# Editing a nanobody against a phage head-tail adapter protein

The target was a phage head-tail adapter protein from Bacillaceae.

Target sequence: MWKNEYKPPRLKSSDLRIPVTFYEYEEKQGPLPGQKEKKILFECLAKIDGIWLKDMERAKQNGTLSEVTVIIRDPIGSYVPTNKHYIEINDDLYPDHYNIKHVQPDVQDRSFINIIGKLAS

Starting nanobody, numbered sequentially along the chain: QVQLVESGGGLVQPGGSLRLSCVASGFTVSDAIMNWFRQAPGKEREFVAGVFVLGGSAYYADSVKGRFTVSRDDAKNTVYLQMNSLKPEDTGVYYCKRFRTRRGGSLWGQGTQVTVSS

Predicted complex (target, then binder):
Amino acid sequence: MWKNEYKPPRLKSSDLRIPVTFYEYEEKQGPLPGQKEKKILFECLAKIDGIWLKDMERAKQNGTLSEVTVIIRDPIGSYVPTNKHYIEINDDLYPDHYNIKHVQPDVQDRSFINIIGKLAS
Amino acid sequence: QVQLVESGGGLVQPGGSLRLSCVASGFTVSDAIMNWFRQAPGKEREFVAGVFVLGGSAYYADSVKGRFTVSRDDAKNTVYLQMNSLKPEDTGVYYCKRFRTRRGGSLWGQGTQVTVSS
């Protein structure tokens, strides 16, 4: 007896439930140097992945407990996330904001992208 | 002082309509993501509808999609929830919520009671 390789369940749009805000800081015009202004770039619903629970040992060793995986539907031409951008997760369980470190397509469904954010100070 | 004050709740028959208002004070409502939540007796608060900052785009829970409409009136600093085709399962206390911003944590209103009873 042989069996097919089981594929993990696909993400669905209904799994994306947490509102997130992508933003950057821009230089503010004016006499005071170094002033910056928050500019909202994109907003959408996301899933916050429980990767930390599955990779707890590696996360502890690398100090990545302050990292999150934010899963969104690929914005395509509406927005291009970069490592200069920040993420605000609008959920009381995630009160901090994050800087984008890495973006990659979802391995199962290329219509989703995975965004790795690291806690910003 | 920042605050949210809901109004417009009441008793209505199934199939009826209500319009809820959430008036914001101490901040500009168009600068934050605004949501409506509801809580039935003995249950946890559940998401109903929300409005994003950019362009005031709306999003909804599946249970209310097509029946409820959220909107924002920036001149009145107010968020609305138009509720149509109301059902008994829509009964509960409806809360307005501002999601966390740079100015601190989430802000909740005190709620307005909606009762749908035949």
């Amino acid at each position: 007896m042989w069996k097919n390789e089981y594929k993990p369940p696909r993400l669905k749009s209904s799994d994306l439930r947490i509102p997130v805000t992508f933003y950057e800081y821009e230089e503010k015009q004016g006499p005071l140097p170094g002033q910056k202004e928050k500019k909202i770039l994109f907003e959408c619903l996301a899933k916050i992945d429980g990767i930390w629970l599955k990779d707890m040992e590696r996360a502890k060793q690398n100090g990545t407990l302050s990292e999150v995986t934010v899963i969104i539907r690929d914005p395509i031409g509406s927005y291009v996330p970069t490592n200069k951008h920040y993420i605000e997760i609008n959920d009381d369980l995630y009160p901090d904001h994050y800087n984008i470190k890495h973006v990659q397509p979802d391995v199962q469904d290329r219509s989703f992208i995975n965004i790795i954010g690291k806690l910003a100070s | 002082q920042v605050q949210l004050v809901e109004s417009g709740g009441g008793l209505v028959q199934p199939g009826g309509s209500l319009r809820l208002s959430c008036v914001a004070s101490g901040f500009t409502v168009s600068d934050a993501i605004m949501n409506w939540f509801r809580q039935a007796p003995g249950k946890e608060r559940e998401f109903v509808a929300g409005v994003f900052v950019l362009g005031g785009s709306a999003y909804y829970a599946d249970s209310v999609k097509g029946r409820f409409t959220v909107s924002r009136d920036d001149a009145k600093n107010t968020v609305y929830l138009q509720m149509n085709s109301l059902k008994p399962e829509d009964t509960g206390v409806y809360y307005c919520k501002r999601f966390r911003t740079r100015r601190g944590g989430s802000l909740w209103g005190q709620g307005t009671q909606v009762t749908v009873s035949s």

All structures and outcomes here were computed predictions, untested by experiment.

## 1. V53H+K97N

Looking at V53H+K97N, the predicted binding verdict was strongly unfavorable. In CDR2, Val53 had rested against target Ile40 and Glu43, with a backbone hydrogen bond to the latter, whereas His53 only grazed target Asn90. In CDR3, Asn97 lost the salt bridge from Lys97 to target Asp92. The pose shifted, and either edit could have been responsible.

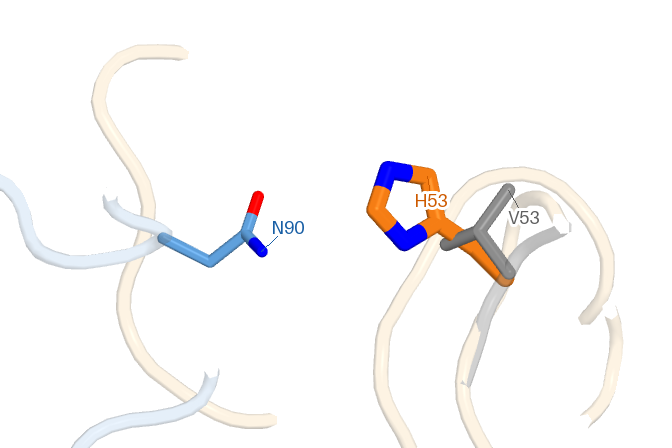
V53H near target Asn90, with the old binder laid onto the new pose (old side chain gray, new orange, target residues blue). Each close-up shows one of several predicted models, with close polar atoms joined by dashes; the discussion ignores those that don't recur across predictions.

## 2. F52N

What F52N did to predicted binding was reduce it sharply. Phe52 in CDR2 had covered target Pro19, Glu43, Cys44 and Leu45, and the variant could not be placed reliably. A small polar amide was probably a poor match for this largely nonpolar patch.

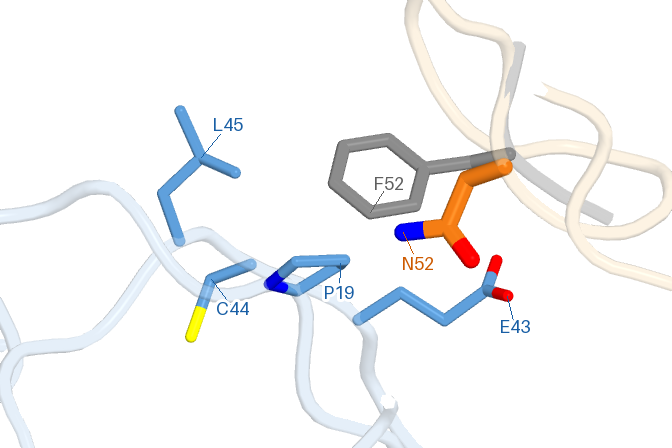
F52N laid onto the parent's pose, beside target Pro19, Glu43, Cys44 and Leu45.

## 3. L54G

Following L54G, the target was expected to be bound far worse than by the parent sequence. Leu54 in CDR2 had leaned on target Ile40 and Glu43, making a backbone hydrogen bond to Glu43. No dependable pose remained, perhaps because glycine both removed the packing and loosened the loop.

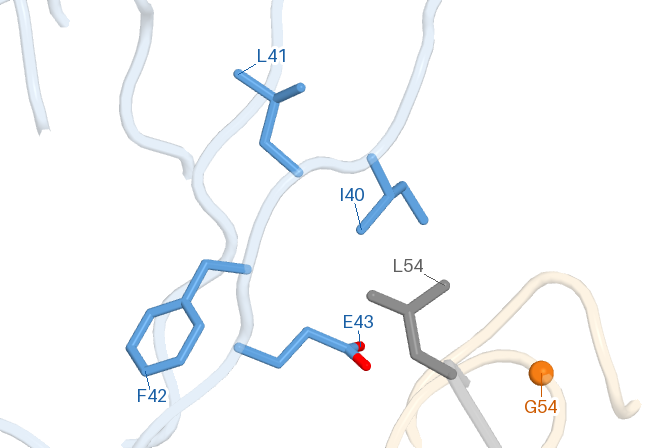
L54G laid onto the parent's pose, beside target Ile40 through Glu43.

## 4. A58G

The prediction for A58G was improved binding. Neither alanine nor glycine at this CDR2 position held a steady contact with the target, so the contacts did not explain the gain. A58G became part of the parent sequence.

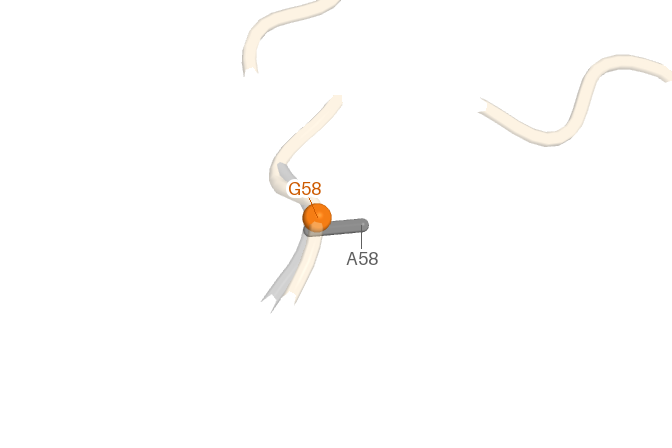
A58G, with no target residue close enough to draw.

## 5. R102I+S106R

If I had to sum up the prediction for R102I+S106R, it would be much worse. In CDR3, Arg102 had touched and hydrogen-bonded to target His97, while Ile102 lay against target Tyr25 and Lys38. Arg106 replaced the hydrogen bond from Ser106 to target Asp92 with a salt bridge. That looked attractive on paper but was not enough to carry the pair.

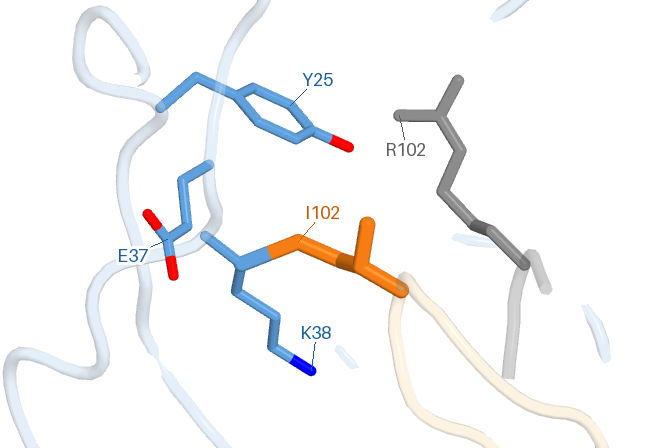
R102I near target Tyr25, Glu37 and Lys38, with the old binder laid onto the new pose.

## 6. I33H+R102F

For I33H+R102F, the computed verdict was unfavorable. Ile33 in CDR1 had touched target Pro19, and His33 instead hydrogen-bonded to target Thr21, Glu43 and Asn90. Binder Phe102 stayed against target His97 without arginine's hydrogen bond, and binder Phe99 left target Pro19. The new polar bonds may not have repaid the cost of shedding water, though the edits' effects could not be separated.

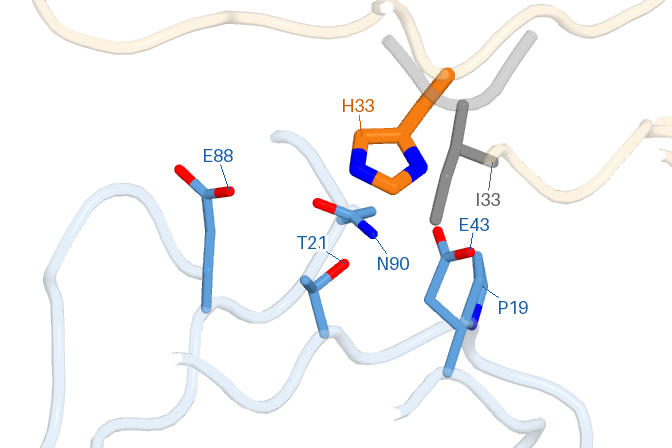
I33H among target Pro19, Thr21, Glu43 and Asn90.

## 7. F52W

Relative to the parent sequence, F52W reduced predicted binding. Binder Trp52 kept phenylalanine's contacts with target Glu43, Cys44 and Leu45 and reached Pro19, which Phe52 no longer touched in this parent. The contacts alone did not explain the drop, though the larger ring may have fitted less comfortably.

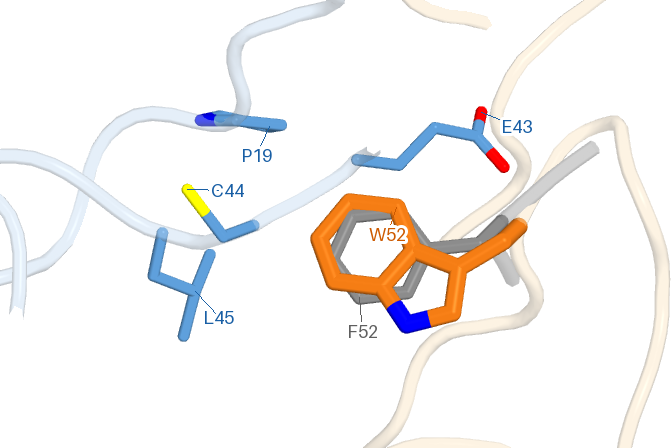
F52W against target Pro19, Glu43, Cys44 and Leu45.

## 8. F99P

After F99P, the target was predicted to be bound about as well as before. Phe99 in CDR3 had met target Pro19, Asn90 and Asp91. Proline kept only Asn90, while binder Phe52 picked up target Pro19. The aromatic ring at position 99 thus seemed dispensable, but the edit was not kept.

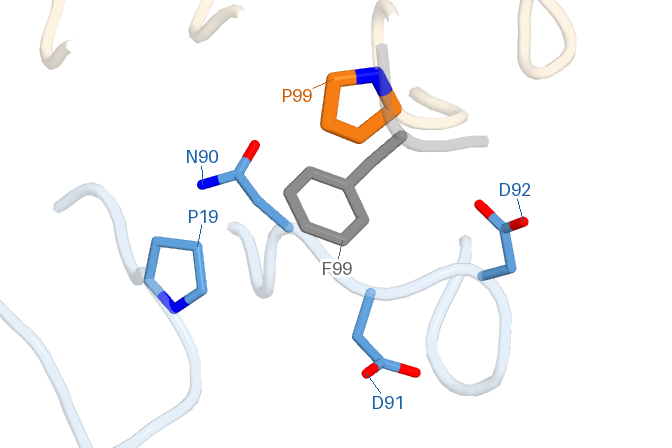
F99P beside target Pro19, Asn90, Asp91 and Asp92.

## 9. F99L+R102F

Modelling F99L+R102F gave improved binding. Binder Leu99 retained target Pro19 and Asn90 but released Asp91. Binder Phe102 still lay against target His97, trading the hydrogen bond there for a backbone one to target Glu88. Between them, Arg100 gained a backbone hydrogen bond to target Asn90 and contact with Asp91, suggesting that CDR3 had settled more snugly. Both edits were carried forward.

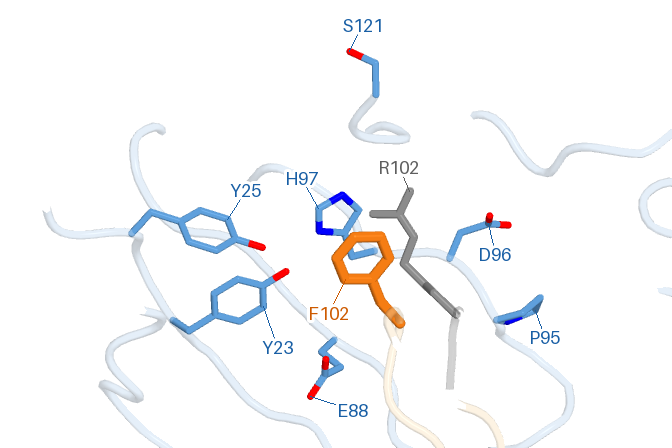
R102F with nearby target residues, including Glu88, Asp96 and His97.

## 10. V53A+L99F

In short, the prediction for V53A+L99F was far worse. Binder Ala53 kept the backbone bond to target Glu43 but lost valine's contact with Ile40. Restored Phe99 regained target Asp91, while the backbone bonds from binder Arg100 and Phe102 to target Asn90 and Glu88 disappeared. This hinted that leucine suited the new CDR3 arrangement, although V53A may also have contributed.

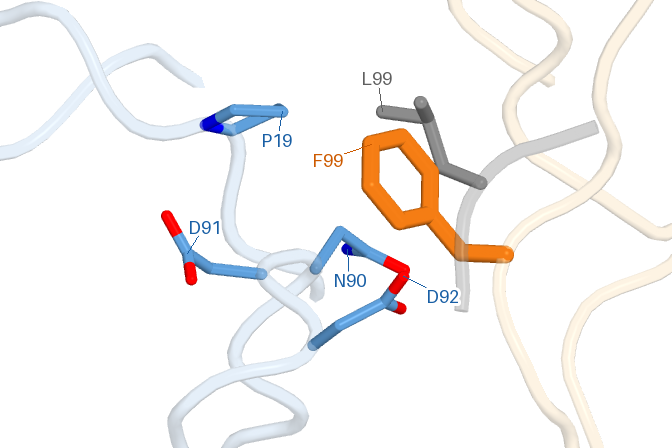
L99F beside target Pro19, Asn90, Asp91 and Asp92.

## 11. Y59L+F102N

The modelled verdict on Y59L+F102N was heavily unfavorable. Tyr59 in CDR2 had covered target Pro19 and Leu45, and Phe102 in CDR3 had engaged target Glu88 and His97. With both rings gone, no trustworthy pose emerged. Lost packing surface at either site was a plausible cause.

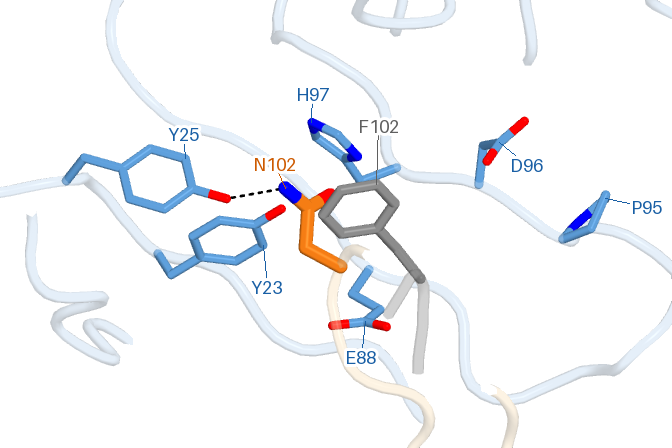
F102N with nearby target residues, including Glu88 and His97.

## 12. F52L+S106R

What F52L+S106R did was greatly weaken predicted binding. The parent had set Phe52 against target Glu43, Cys44 and Leu45 and bonded Ser106 to target Asp92, but the variant's placement was uncertain. Leucine may have been a poor substitute for a flat ring, or arginine too bulky for serine's spot.

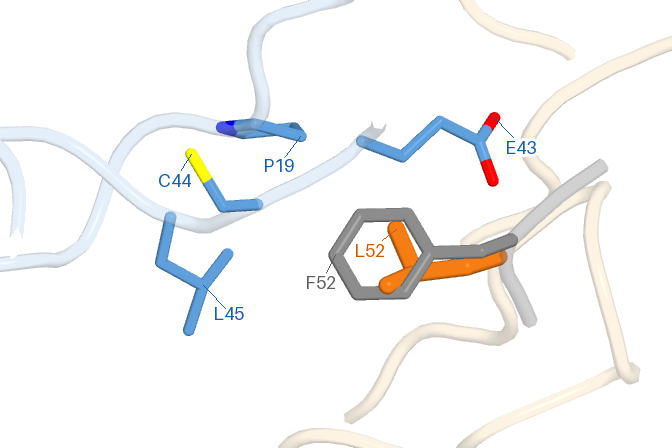
F52L near target Pro19, Glu43, Cys44 and Leu45.

## 13. I33Y+F52I

Following I33Y+F52I, expected binding fell far below that of the parent sequence. Binder Ile33 had touched target Asn90, and Phe52 had covered target Glu43 through Leu45. There was no convincing pose to inspect. The result fitted a preference for phenylalanine at position 52 without isolating it.

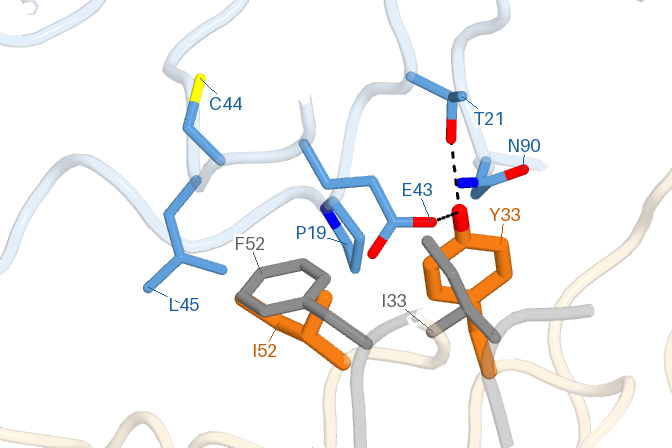
I33Y+F52I near target Pro19, Thr21, Glu43, Leu45 and Asn90.

## 14. I33Y+F102T

The prediction for I33Y+F102T was severely impaired binding. Binder Tyr33 added hydrogen bonds to target Thr21 and Glu43. Binder Thr102 kept the backbone bond to target Glu88 and bonded to Lys38, but left His97.

Binder Arg100 exchanged its bond to target Asn90 for bonds to the backbone of target Ile89, Asp91 and Tyr94, and binder Val53 lost target Ile40. As in the His33 variant, extra hydrogen bonds apparently did not make up for what was disturbed.

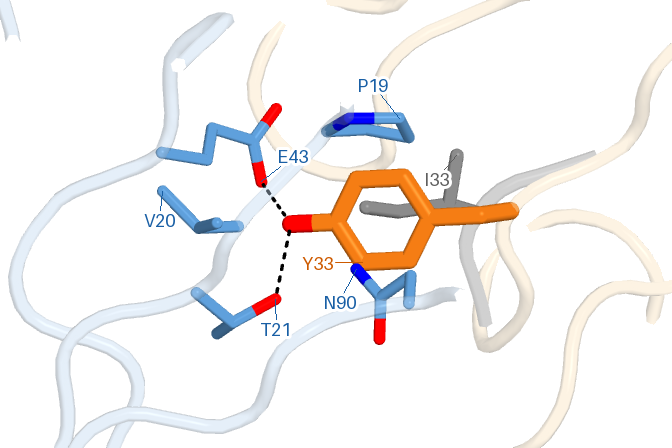
I33Y among target Pro19, Thr21, Glu43 and Asn90.

## 15. L54I+L99Q

Summed up briefly, L54I+L99Q was predicted to be much worse. Binder Leu54 had fitted against target Ile40 and Glu43, and Leu99 against target Pro19 and Asn90. The variant found no reliable placement. Isoleucine's branching near the backbone or glutamine's polarity could each have spoiled the fit.

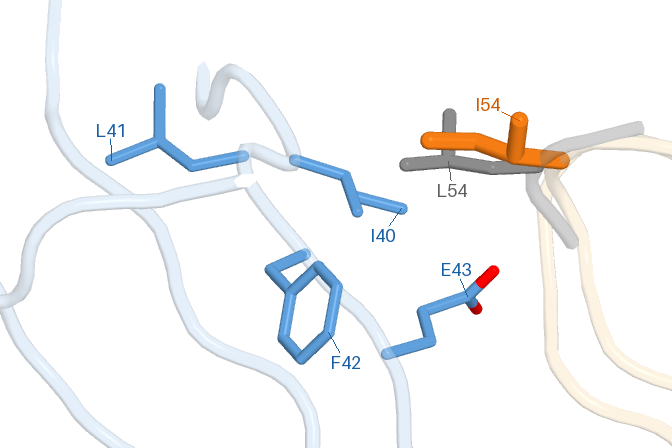
L54I beside target Ile40 through Glu43.

## 16. V53I

Looking at V53I, the predicted verdict was neutral. Like valine, binder Ile53 touched target Ile40 and made a backbone hydrogen bond to Glu43. The extra carbon seemed to add nothing, and the parent sequence kept valine.

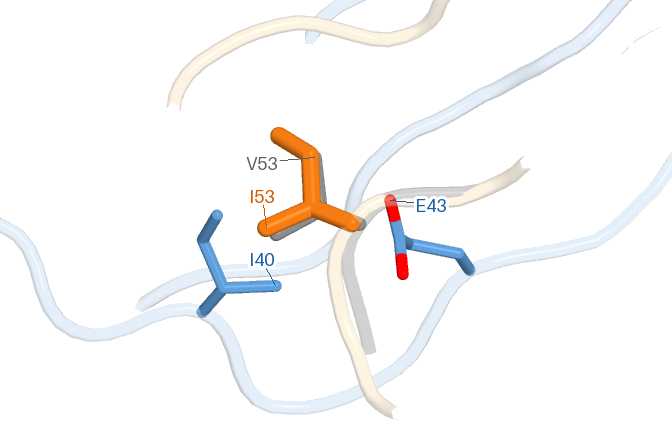
V53I beside target Ile40 and Glu43.

## 17. V53S+R103E

Relative to the parent sequence, V53S+R103E improved predicted binding. Binder Ser53 gave up target Ile40 but added a side-chain hydrogen bond to Glu43 alongside the backbone one. In CDR3, Arg103 had only brushed target Tyr25, whereas Glu103 formed a salt bridge with target Lys38, despite lying near the like-charged Glu88.

Binder Ile33 also gained contact with target Glu43, and binder Arg100 packed against target Asn90. Either new polar pairing could have helped, and both edits were kept.

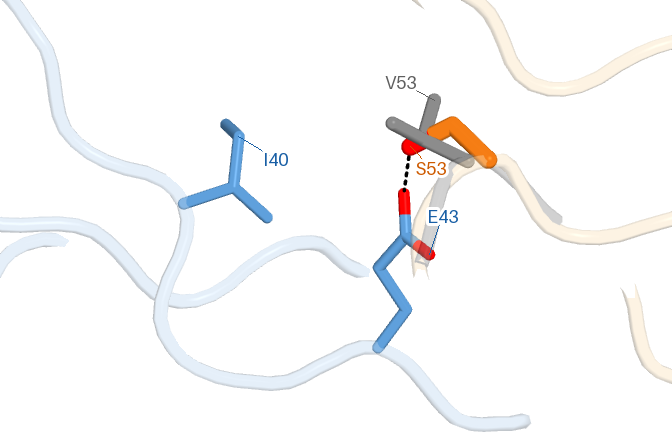
V53S beside target Ile40 and Glu43.

## What the predictions favored

The best design carried V53S+A58G+F99L+R102F+R103E. It was predicted to bind far better than the start, with a confidently modelled interface.

Final sequence: QVQLVESGGGLVQPGGSLRLSCVASGFTVSDAIMNWFRQAPGKEREFVAGVFSLGGSGYYADSVKGRFTVSRDDAKNTVYLQMNSLKPEDTGVYYCKRLRTFEGGSLWGQGTQVTVSS

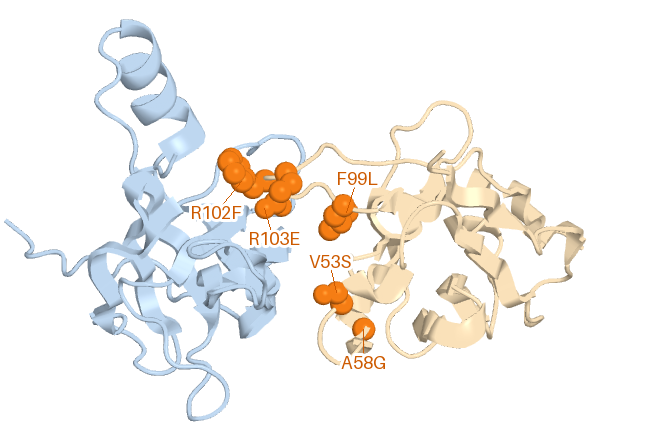
The final complex, with the target pale blue, the binder pale orange and the changed side chains as orange spheres.

In CDR2, the predictions favored hydrophobic side chains (Phe52, Leu54 and Tyr59) over the surface formed by target Pro19, Ile40 and Glu43 through Leu45. Single edits supported Phe52 and Leu54 directly, as well as Gly58, which had no steady contact. Position 53 accepted valine, isoleucine or, in a paired edit, serine, each keeping the backbone bond to target Glu43.

In CDR3, the favored arrangement placed positive Lys97 and small, polar Ser106 at target Asp92, and aliphatic Leu99 on target Pro19 and Asn90. Binder Arg100 and Phe102 made backbone bonds to target Asn90 and Glu88, with the ring against target His97, while acidic Glu103 met target Lys38. These preferences rested mostly on paired edits and were less certain.

The predictions argued against replacing binder Phe52 or stripping the side chain from Leu54. More tentatively, they disfavored removing Lys97, putting arginine at position 106, or swapping Ile33 for a polar ring, even one that added hydrogen bonds.